User: The target is a carboxypeptidase regulatory-like domain-containing protein from Hymenobacter: MREQEVVHFRTVPGKAPVLFGQVQAVDDAGRYPMATSSVSVDGKVYYTNALGAYRVPVAVGKHQLVVEHTGVRSSRASVKVEPGDSVQVNFYLRYAD

The starting antibody Fv, numbered sequentially along each chain, is: VH: QVQLVESGGGVVQPGRSLRLSCAASGFTVSDYFMHWVRQAPGKGLEWVALIVPNQDQTYYADSVKGRFTISRDNSKNTVYLQVNTLRAEDTALYYCARARITRGGRPTFNFAYWGQGTLVTVSS VL: QSVLTQPPSVSAAPGQMVTISCSGSSSKIGRFYFSWYQHLPGTAPKLLIYDNNKRASGIPDRFSGSKSGTSVTLGITGLQTGDEADYYCGTEIFYKAKVVFGGGTKLTVL

Structure prediction before any mutation:
Amino acid sequence: MREQEVVHFRTVPGKAPVLFGQVQAVDDAGRYPMATSSVSVDGKVYYTNALGAYRVPVAVGKHQLVVEHTGVRSSRASVKVEPGDSVQVNFYLRYAD
Amino acid sequence: QVQLVESGGGVVQPGRSLRLSCAASGFTVSDYFMHWVRQAPGKGLEWVALIVPNQDQTYYADSVKGRFTISRDNSKNTVYLQVNTLRAEDTALYYCARARITRGGRPTFNFAYWGQGTLVTVSS
Amino acid sequence: QSVLTQPPSVSAAPGQMVTISCSGSSSKIGRFYFSWYQHLPGTAPKLLIYDNNKRASGIPDRFSGSKSGTSVTLGITGLQTGDEADYYCGTEIFYKAKVVFGGGTKLTVL
């Protein structure tokens, strides 16, 4: 089971790149969008919406993501945002046992 | 010292509106998950609403969704609950509560701090 | 009906021990983190236990919490008359950003 999914998208020229995506918990019954997950981008914390979605404008370059929520294992990603691209990073979290 | 003081309660007729206030001191309200919790006469605690830190995102109990709005004025360090289309079952003591923020920003909804409450009575 | 079920009342003598249960009907509740609150009439609720078994600041160690499956328990030893209060369990529904409380338990110390 993959903990993350990374997809690169081309942005509109002149528009600031973004990191965006969804946070879901995964168990034997299915997948759940995770509201109010903590998505830390380079140490600054953002919270997902009711659909588990986040969107963070970022500079071109390398970024560190840490996703946390009550009751699940934290997940980390390091992603590089190139000129002209934006990056979708989807997280699939496992329960903390 | 952390303190939460609610105000704005009163006696109102069904279908009317009130704005409840929660004035905070000893911390910055925008840094924390802020909540409203109510207790109807002779009943238990019922969670009502929350607003997330530093963002406009809000969440509501099904019993109040579409009628109540939680908001925040950071310049006054105050949280509000706009209570619209009031019904008899909304009669309750309304508490403001602050959740803990755990290390690393993980949300938890442990209500370590509470105000003394403001009473809303809906009667005809 | 409350998602979390508590007994309506419990009682014991001073110096004795009591437990208060809190159980959910859904298997997903076994993954949740629970809190316990003491509520004395005329005062604000007071956090006793968070994250299933951690005592809040200033709470004496005669208060304890535990969790087994979909059920949590508040234990109080060395009962004092000042422990007479209503006790509530609460949890977040971690994927929906919602909070639920149990119906409450009245503790009588006699």

Model: Every structure and outcome here is predicted, and none is measured.

User: The first trial is heavy P53Y + Q57N. Heavy Pro53 rests on target Tyr47, while heavy Gln57 hydrogen-bonds to the target's Thr48 backbone and touches its Asn49. How would this change the interaction?

Model: It is predicted to weaken it, so the starting design remains the template, the best so far. Heavy Tyr53 still meets target Tyr47, and heavy Asn57 bonds to that residue's backbone instead. The larger ring and shorter amide may shift the fit.

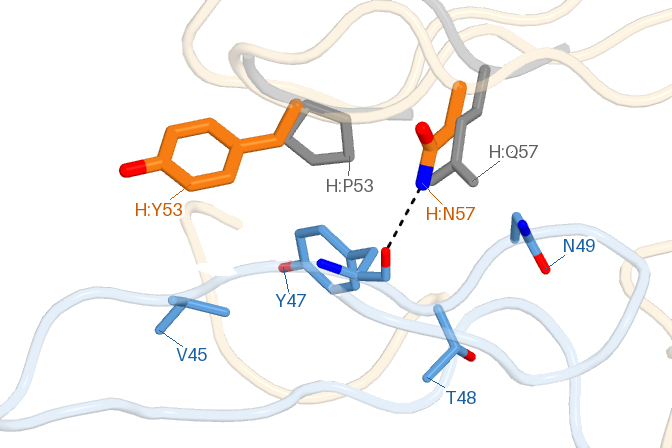
Heavy P53Y + Q57N near target Tyr47, Thr48 and Asn49, with old side chains gray, new ones orange and target residues blue. Dashes in these pictures mark polar contacts in a single prediction; some don't hold up in repeat predictions, and the text doesn't count them.

User: In heavy V52A + F109H, both original residues only graze target Thr36. Is the variant predicted to be affinity-enhancing, affinity-reducing or neutral?

Model: Affinity-reducing, by prediction. Heavy His109 hydrogen-bonds to target Thr36, but heavy Ala52 has no stable contact. The bond may not repay the lost hydrophobic bulk.

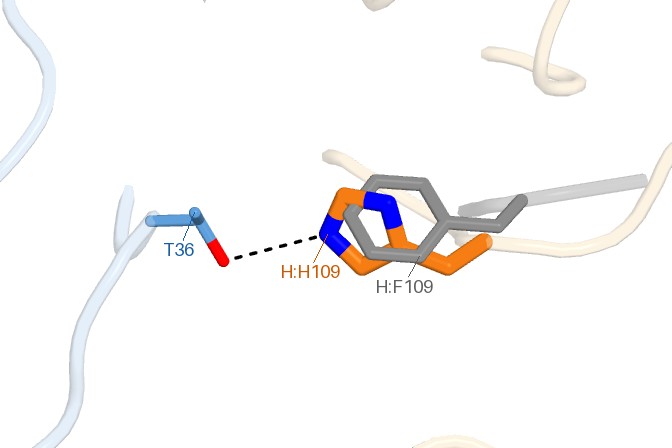
Heavy F109H beside target Thr36.

User: Light Arg31 touches target Tyr95. Light Phe94 lies against target Met34 and Tyr95, its backbone bonding to target His69. Would you expect light R31Y + F94Y to help engagement?

Model: No, it is expected to hinder it. Light Tyr94 meets target Ala25 and Met34, but neither new residue holds target Tyr95 and the backbone bond disappears, plausibly explaining the setback.

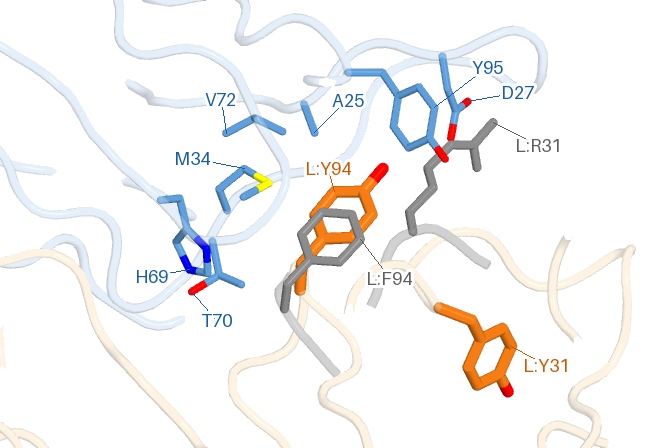
Light R31Y + F94Y near target Met34, His69 and Tyr95.

User: Heavy Arg106 contacts target Glu68 and His69, heavy Pro107 target His69 and Thr70, and light Glu92 hydrogen-bonds to that Thr70. Does heavy R106T + heavy P107T + light E92N make a stronger predicted partner than the template?

Model: No, a weaker one, as modelled. Heavy Thr107 keeps a backbone bond to target Thr70, which heavy Thr106 merely brushes and light Asn92 releases. Lost packing along this stretch probably matters.

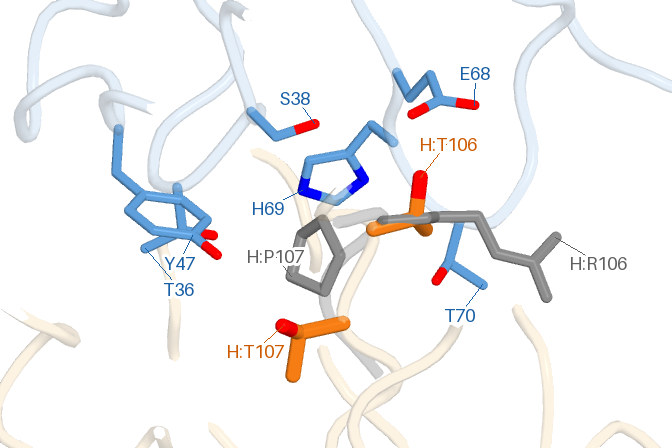
Heavy R106T + P107T near target Glu68, His69 and Thr70.

User: Heavy P107G + light F94W replaces two residues that contact target His69. Does the modelled grip weaken or strengthen?

Model: It weakens greatly in the prediction, and no reliable binding arrangement emerges. Glycine may loosen the loop and tryptophan may crowd the site, but there are no contacts to check.

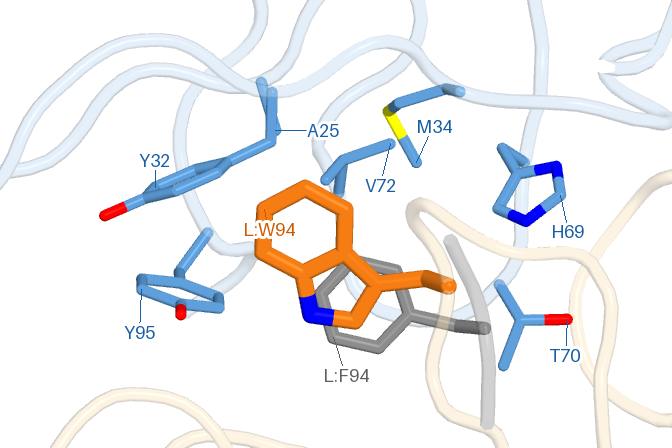
Light F94W near target Met34, His69 and Tyr95.

User: Heavy P53L + light F94V alters residues resting on target Tyr47 and on target Met34 and Tyr95, respectively. How would the interaction change?

Model: It likely wouldn't, the predictions say, so the template stays. Heavy Leu53 keeps target Tyr47, while light Val94 loses contact. Light Phe32 now reaches target Thr70, Gly71 and Tyr95, perhaps compensating.

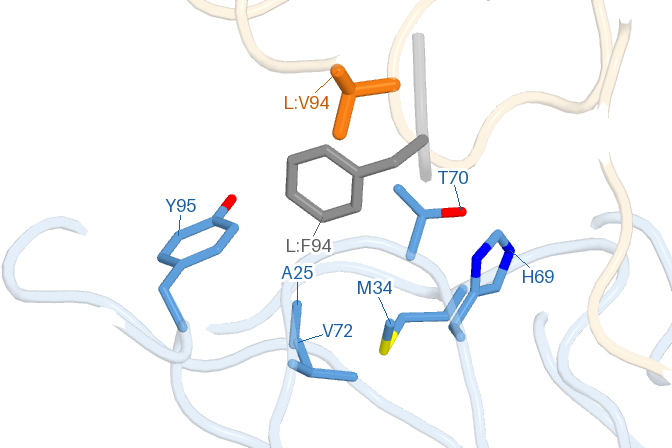
Light F94V near target Met34 and Tyr95.

User: Light R31I + F94L replaces two neighbors of target Tyr95. How would you classify its predicted effect on affinity?

Model: Affinity-reducing, as computed. Light Leu94 sits against target Met34 and His69, and light Ile31 makes no lasting contact. Both leave target Tyr95, which light Phe32 picks up, apparently without making up the difference.

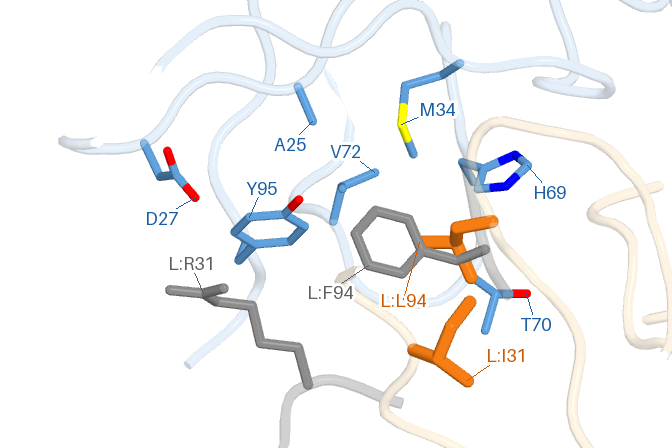
Light R31I + F94L near target Met34, His69 and Tyr95.

User: Heavy Phe33 lies against target Thr36 and Tyr47, and light Phe94 against target Met34 and Tyr95. Would you expect heavy F33L + light F94L to help?

Model: No, it is predicted to hinder engagement. Heavy Leu33 loses both contacts and light Leu94 only skims target Tyr95. The leucines may lack the reach of the rings.

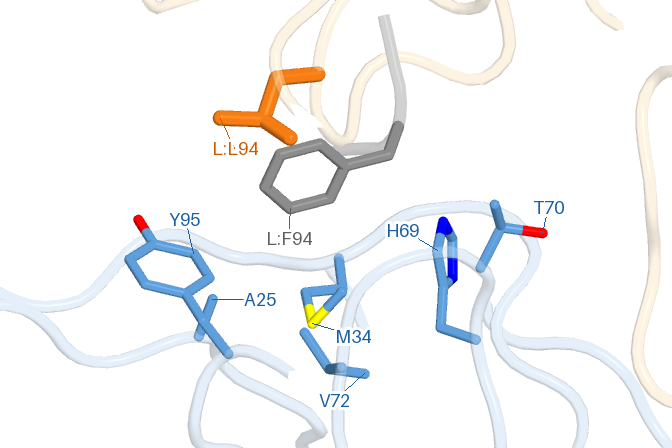
Light F94L near target Met34 and Tyr95.

User: Light F94Y + Y95G + A97D changes that same light phenylalanine, a tyrosine bonded backbone to backbone with target Ala35, and an alanine touching target Thr36. Is this a stronger predicted partner?

Model: No, a far weaker one is predicted, with no dependable placement on the target. A floppier loop or a poorly accommodated charge could be responsible, though both are conjecture.

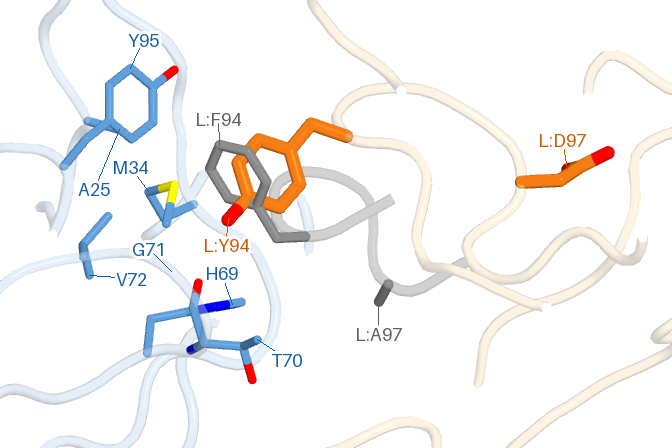
Light F94Y + A97D, laid onto the template's pose, near target Met34, His69 and Thr70.

User: Heavy Gly104 grazes target Ser38 and Glu68, and light Arg31 rests on target Tyr95. Does heavy G104S + light R31H weaken or strengthen the modelled grip?

Model: It is predicted to strengthen it, and both changes enter the template. Heavy Ser104 hydrogen-bonds to target Glu68, while light His31 keeps target Tyr95 and bonds to target Asp97. Giving each carboxylate a donor probably helps, though neither change is isolated.

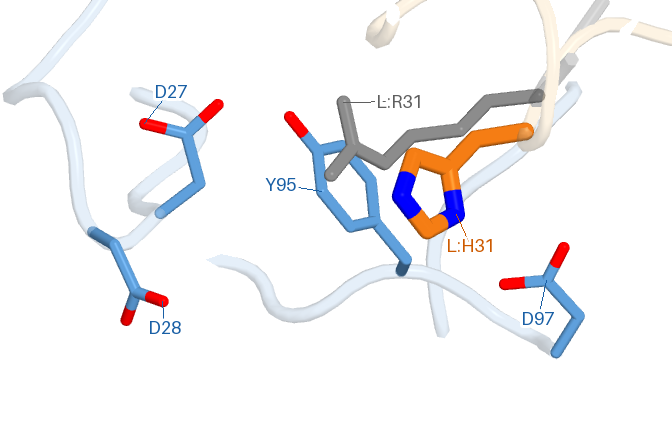
Light R31H near target Tyr95 and Asp97.

User: Light Phe94 now touches target Ala25, Met34 and Tyr95, and heavy Pro53 still meets target Tyr47. How would heavy P53D + light F94P change the interaction?

Model: It is expected to weaken it. Heavy Asp53 stays on target Tyr47, but light Pro94 offers only a backbone bond to target His69. The heavy CDR3 loop also loses bonds to target Tyr47, Glu68 and Thr70, suggesting a wider disturbance.

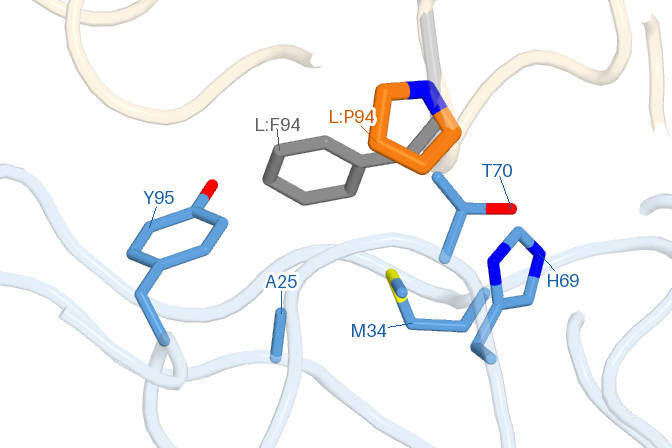
Light F94P near target Met34, His69 and Tyr95.

User: Heavy S104Y + F109D replaces the serine bonded to target Glu68 and the phenylalanine brushing target Thr36. How would you classify this variant?

Model: Strongly affinity-reducing, by prediction. Heavy Tyr104 touches target Glu68 without the hydrogen bond, and heavy Asp109 finds no steady partner. Losing that bond and trading a ring for a charge may both contribute.

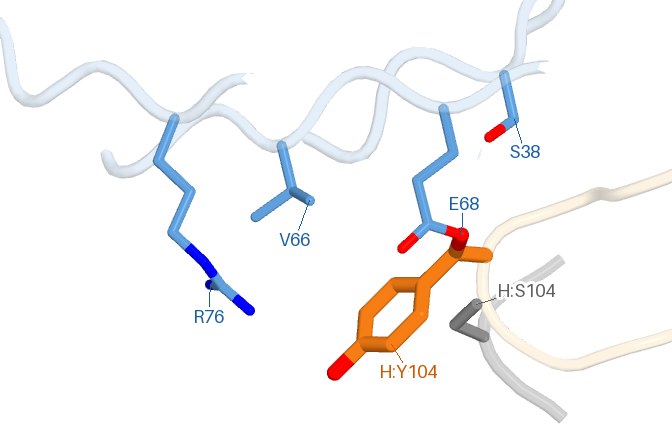
Heavy S104Y near target Ser38 and Glu68.

User: Heavy Ile101 scarcely reaches target Tyr47, while light His31 holds target Tyr95 and Asp97. Would you expect heavy I101G + light H31R to help?

Model: No, it is expected to hinder engagement severely. Light Arg31 keeps only target Tyr95, heavy Gly101 makes no stable contact, and heavy Ser104 loses its bond to target Glu68. The isoleucine may support the loop's shape.

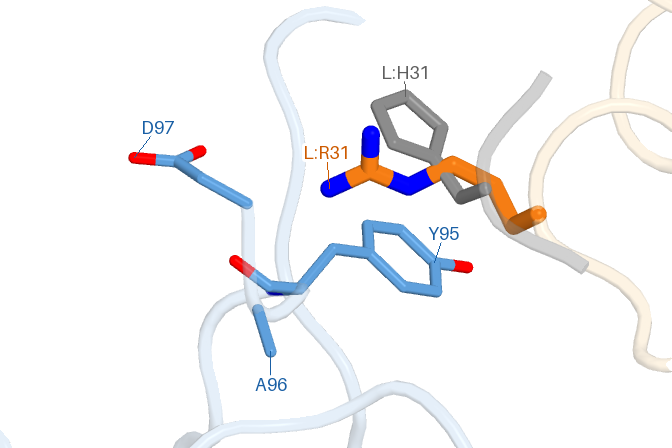
Light H31R near target Tyr95 and Asp97.

User: Heavy Gln57 contacts target Thr48 and Asn49, and light Phe94 target Ala25, Met34 and Tyr95. Does heavy Q57E + light F94Y make a stronger predicted partner?

Model: Yes, a stronger one as modelled, and it becomes the template. Heavy Glu57 retains only target Asn49. Light Tyr94 nestles against target Met34, Val72 and Tyr95, its backbone bonding to target His69, and light Lys28 gains a salt bridge to target Asp27. Light F94Y also appears in earlier setbacks, so its value probably depends on the accompanying residues.

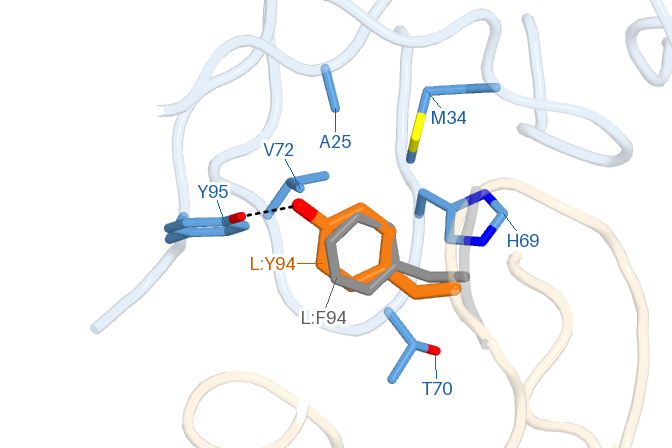
Light F94Y near target Met34, Val72 and Tyr95.

User: Heavy Tyr59 covers target Ala35, Thr36 and Ala50, heavy Ser104 bonds to target Glu68, and heavy Gly105's backbone bonds to target Tyr47. What does heavy Y59R + S104D + G105I do to the grip?

Model: It is predicted to weaken it greatly, despite new bonds from heavy Arg59, Asp104 and Ile105 to target Thr36, Tyr47 and Ser38, respectively. Lost aromatic packing and an acid placed near target Glu68 may outweigh them.

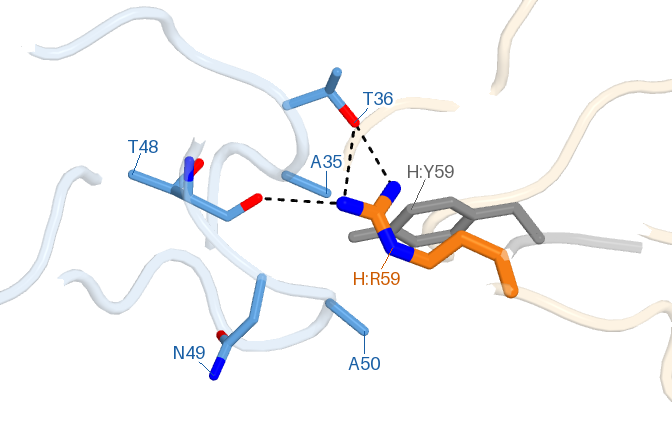
Heavy Y59R near target Thr36, Thr48 and Ala50.

User: Heavy Phe109 grazes target Thr36, light Ala97 rests on it, and light Lys28 holds target Asp27 and Tyr32. How would heavy F109V + light K28G + light A97L change the interaction?

Model: It is predicted to weaken it sharply, leaving no trustworthy pose. Glycine cannot keep the salt bridge and leucine may crowd target Thr36, but the cause is uncertain.

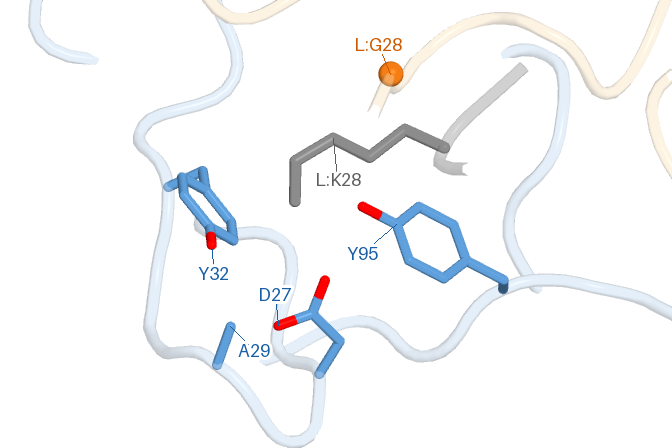
Light K28G near target Asp27 and Tyr32.

User: Heavy Asn110 has no stable target contact, light Gly30 brushes target Asp97, and light Glu92 now bonds to target His69. How would you classify heavy N110A + light G30A + light E92Y?

Model: Affinity-enhancing, by prediction, so all three enter the template. Light Tyr92 hydrogen-bonds to target Thr36 and lies against the target's Thr36, His69 and Thr70. Heavy Phe109 settles onto target Thr36, and light Lys67 forms a salt bridge with target Asp97. The tyrosine plausibly fills space between the partners, though the alanines, which gain no contacts, could help indirectly.

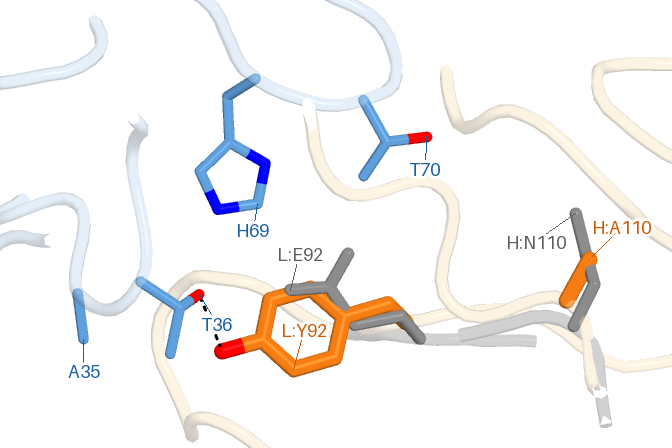
Light E92Y + heavy N110A, with target Thr36, His69 and Thr70.

User: Which design is best overall?

Model: This latest template, predicted to be far better than the start. It carries heavy Q57E + G104S + N110A and light G30A + R31H + E92Y + F94Y: VH: QVQLVESGGGVVQPGRSLRLSCAASGFTVSDYFMHWVRQAPGKGLEWVALIVPNQDETYYADSVKGRFTISRDNSKNTVYLQVNTLRAEDTALYYCARARITRSGRPTFAFAYWGQGTLVTVSS VL: QSVLTQPPSVSAAPGQMVTISCSGSSSKIAHFYFSWYQHLPGTAPKLLIYDNNKRASGIPDRFSGSKSGTSVTLGITGLQTGDEADYYCGTYIYYKAKVVFGGGTKLTVL

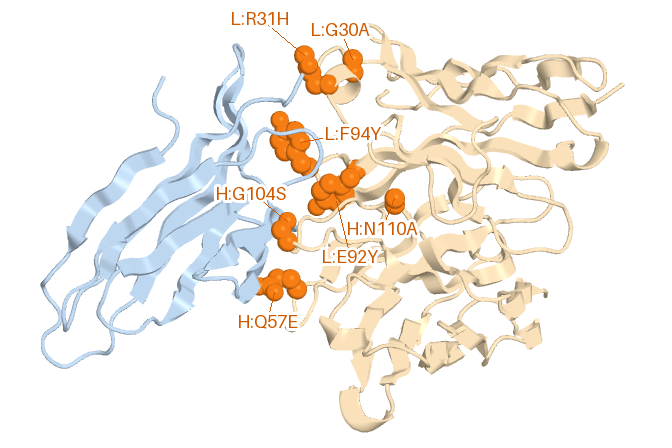
The final complex, with the target pale blue, the binder pale orange and changed side chains as orange spheres.

User: What does this target want from a binder?

Model: The predictions favor aromatic packing: heavy Phe33, Tyr59 and Phe109 and light Tyr92 around target Thr36, and light Tyr94 against target Met34 and Tyr95. Heavy Pro53 rests on target Tyr47, while heavy Arg106 and Pro107 cover target His69. They also favor donors or positive charges facing the target's acids: heavy Ser104 for target Glu68, light Lys28 for target Asp27, and light His31 and Lys67 for target Asp97.

Because every trial combines changes, preferences at single positions remain inferences. The predictions disfavor new glycines in the binding loops, bulky or acidic residues at heavy 104 and light 97, and removing the rings around target Thr36.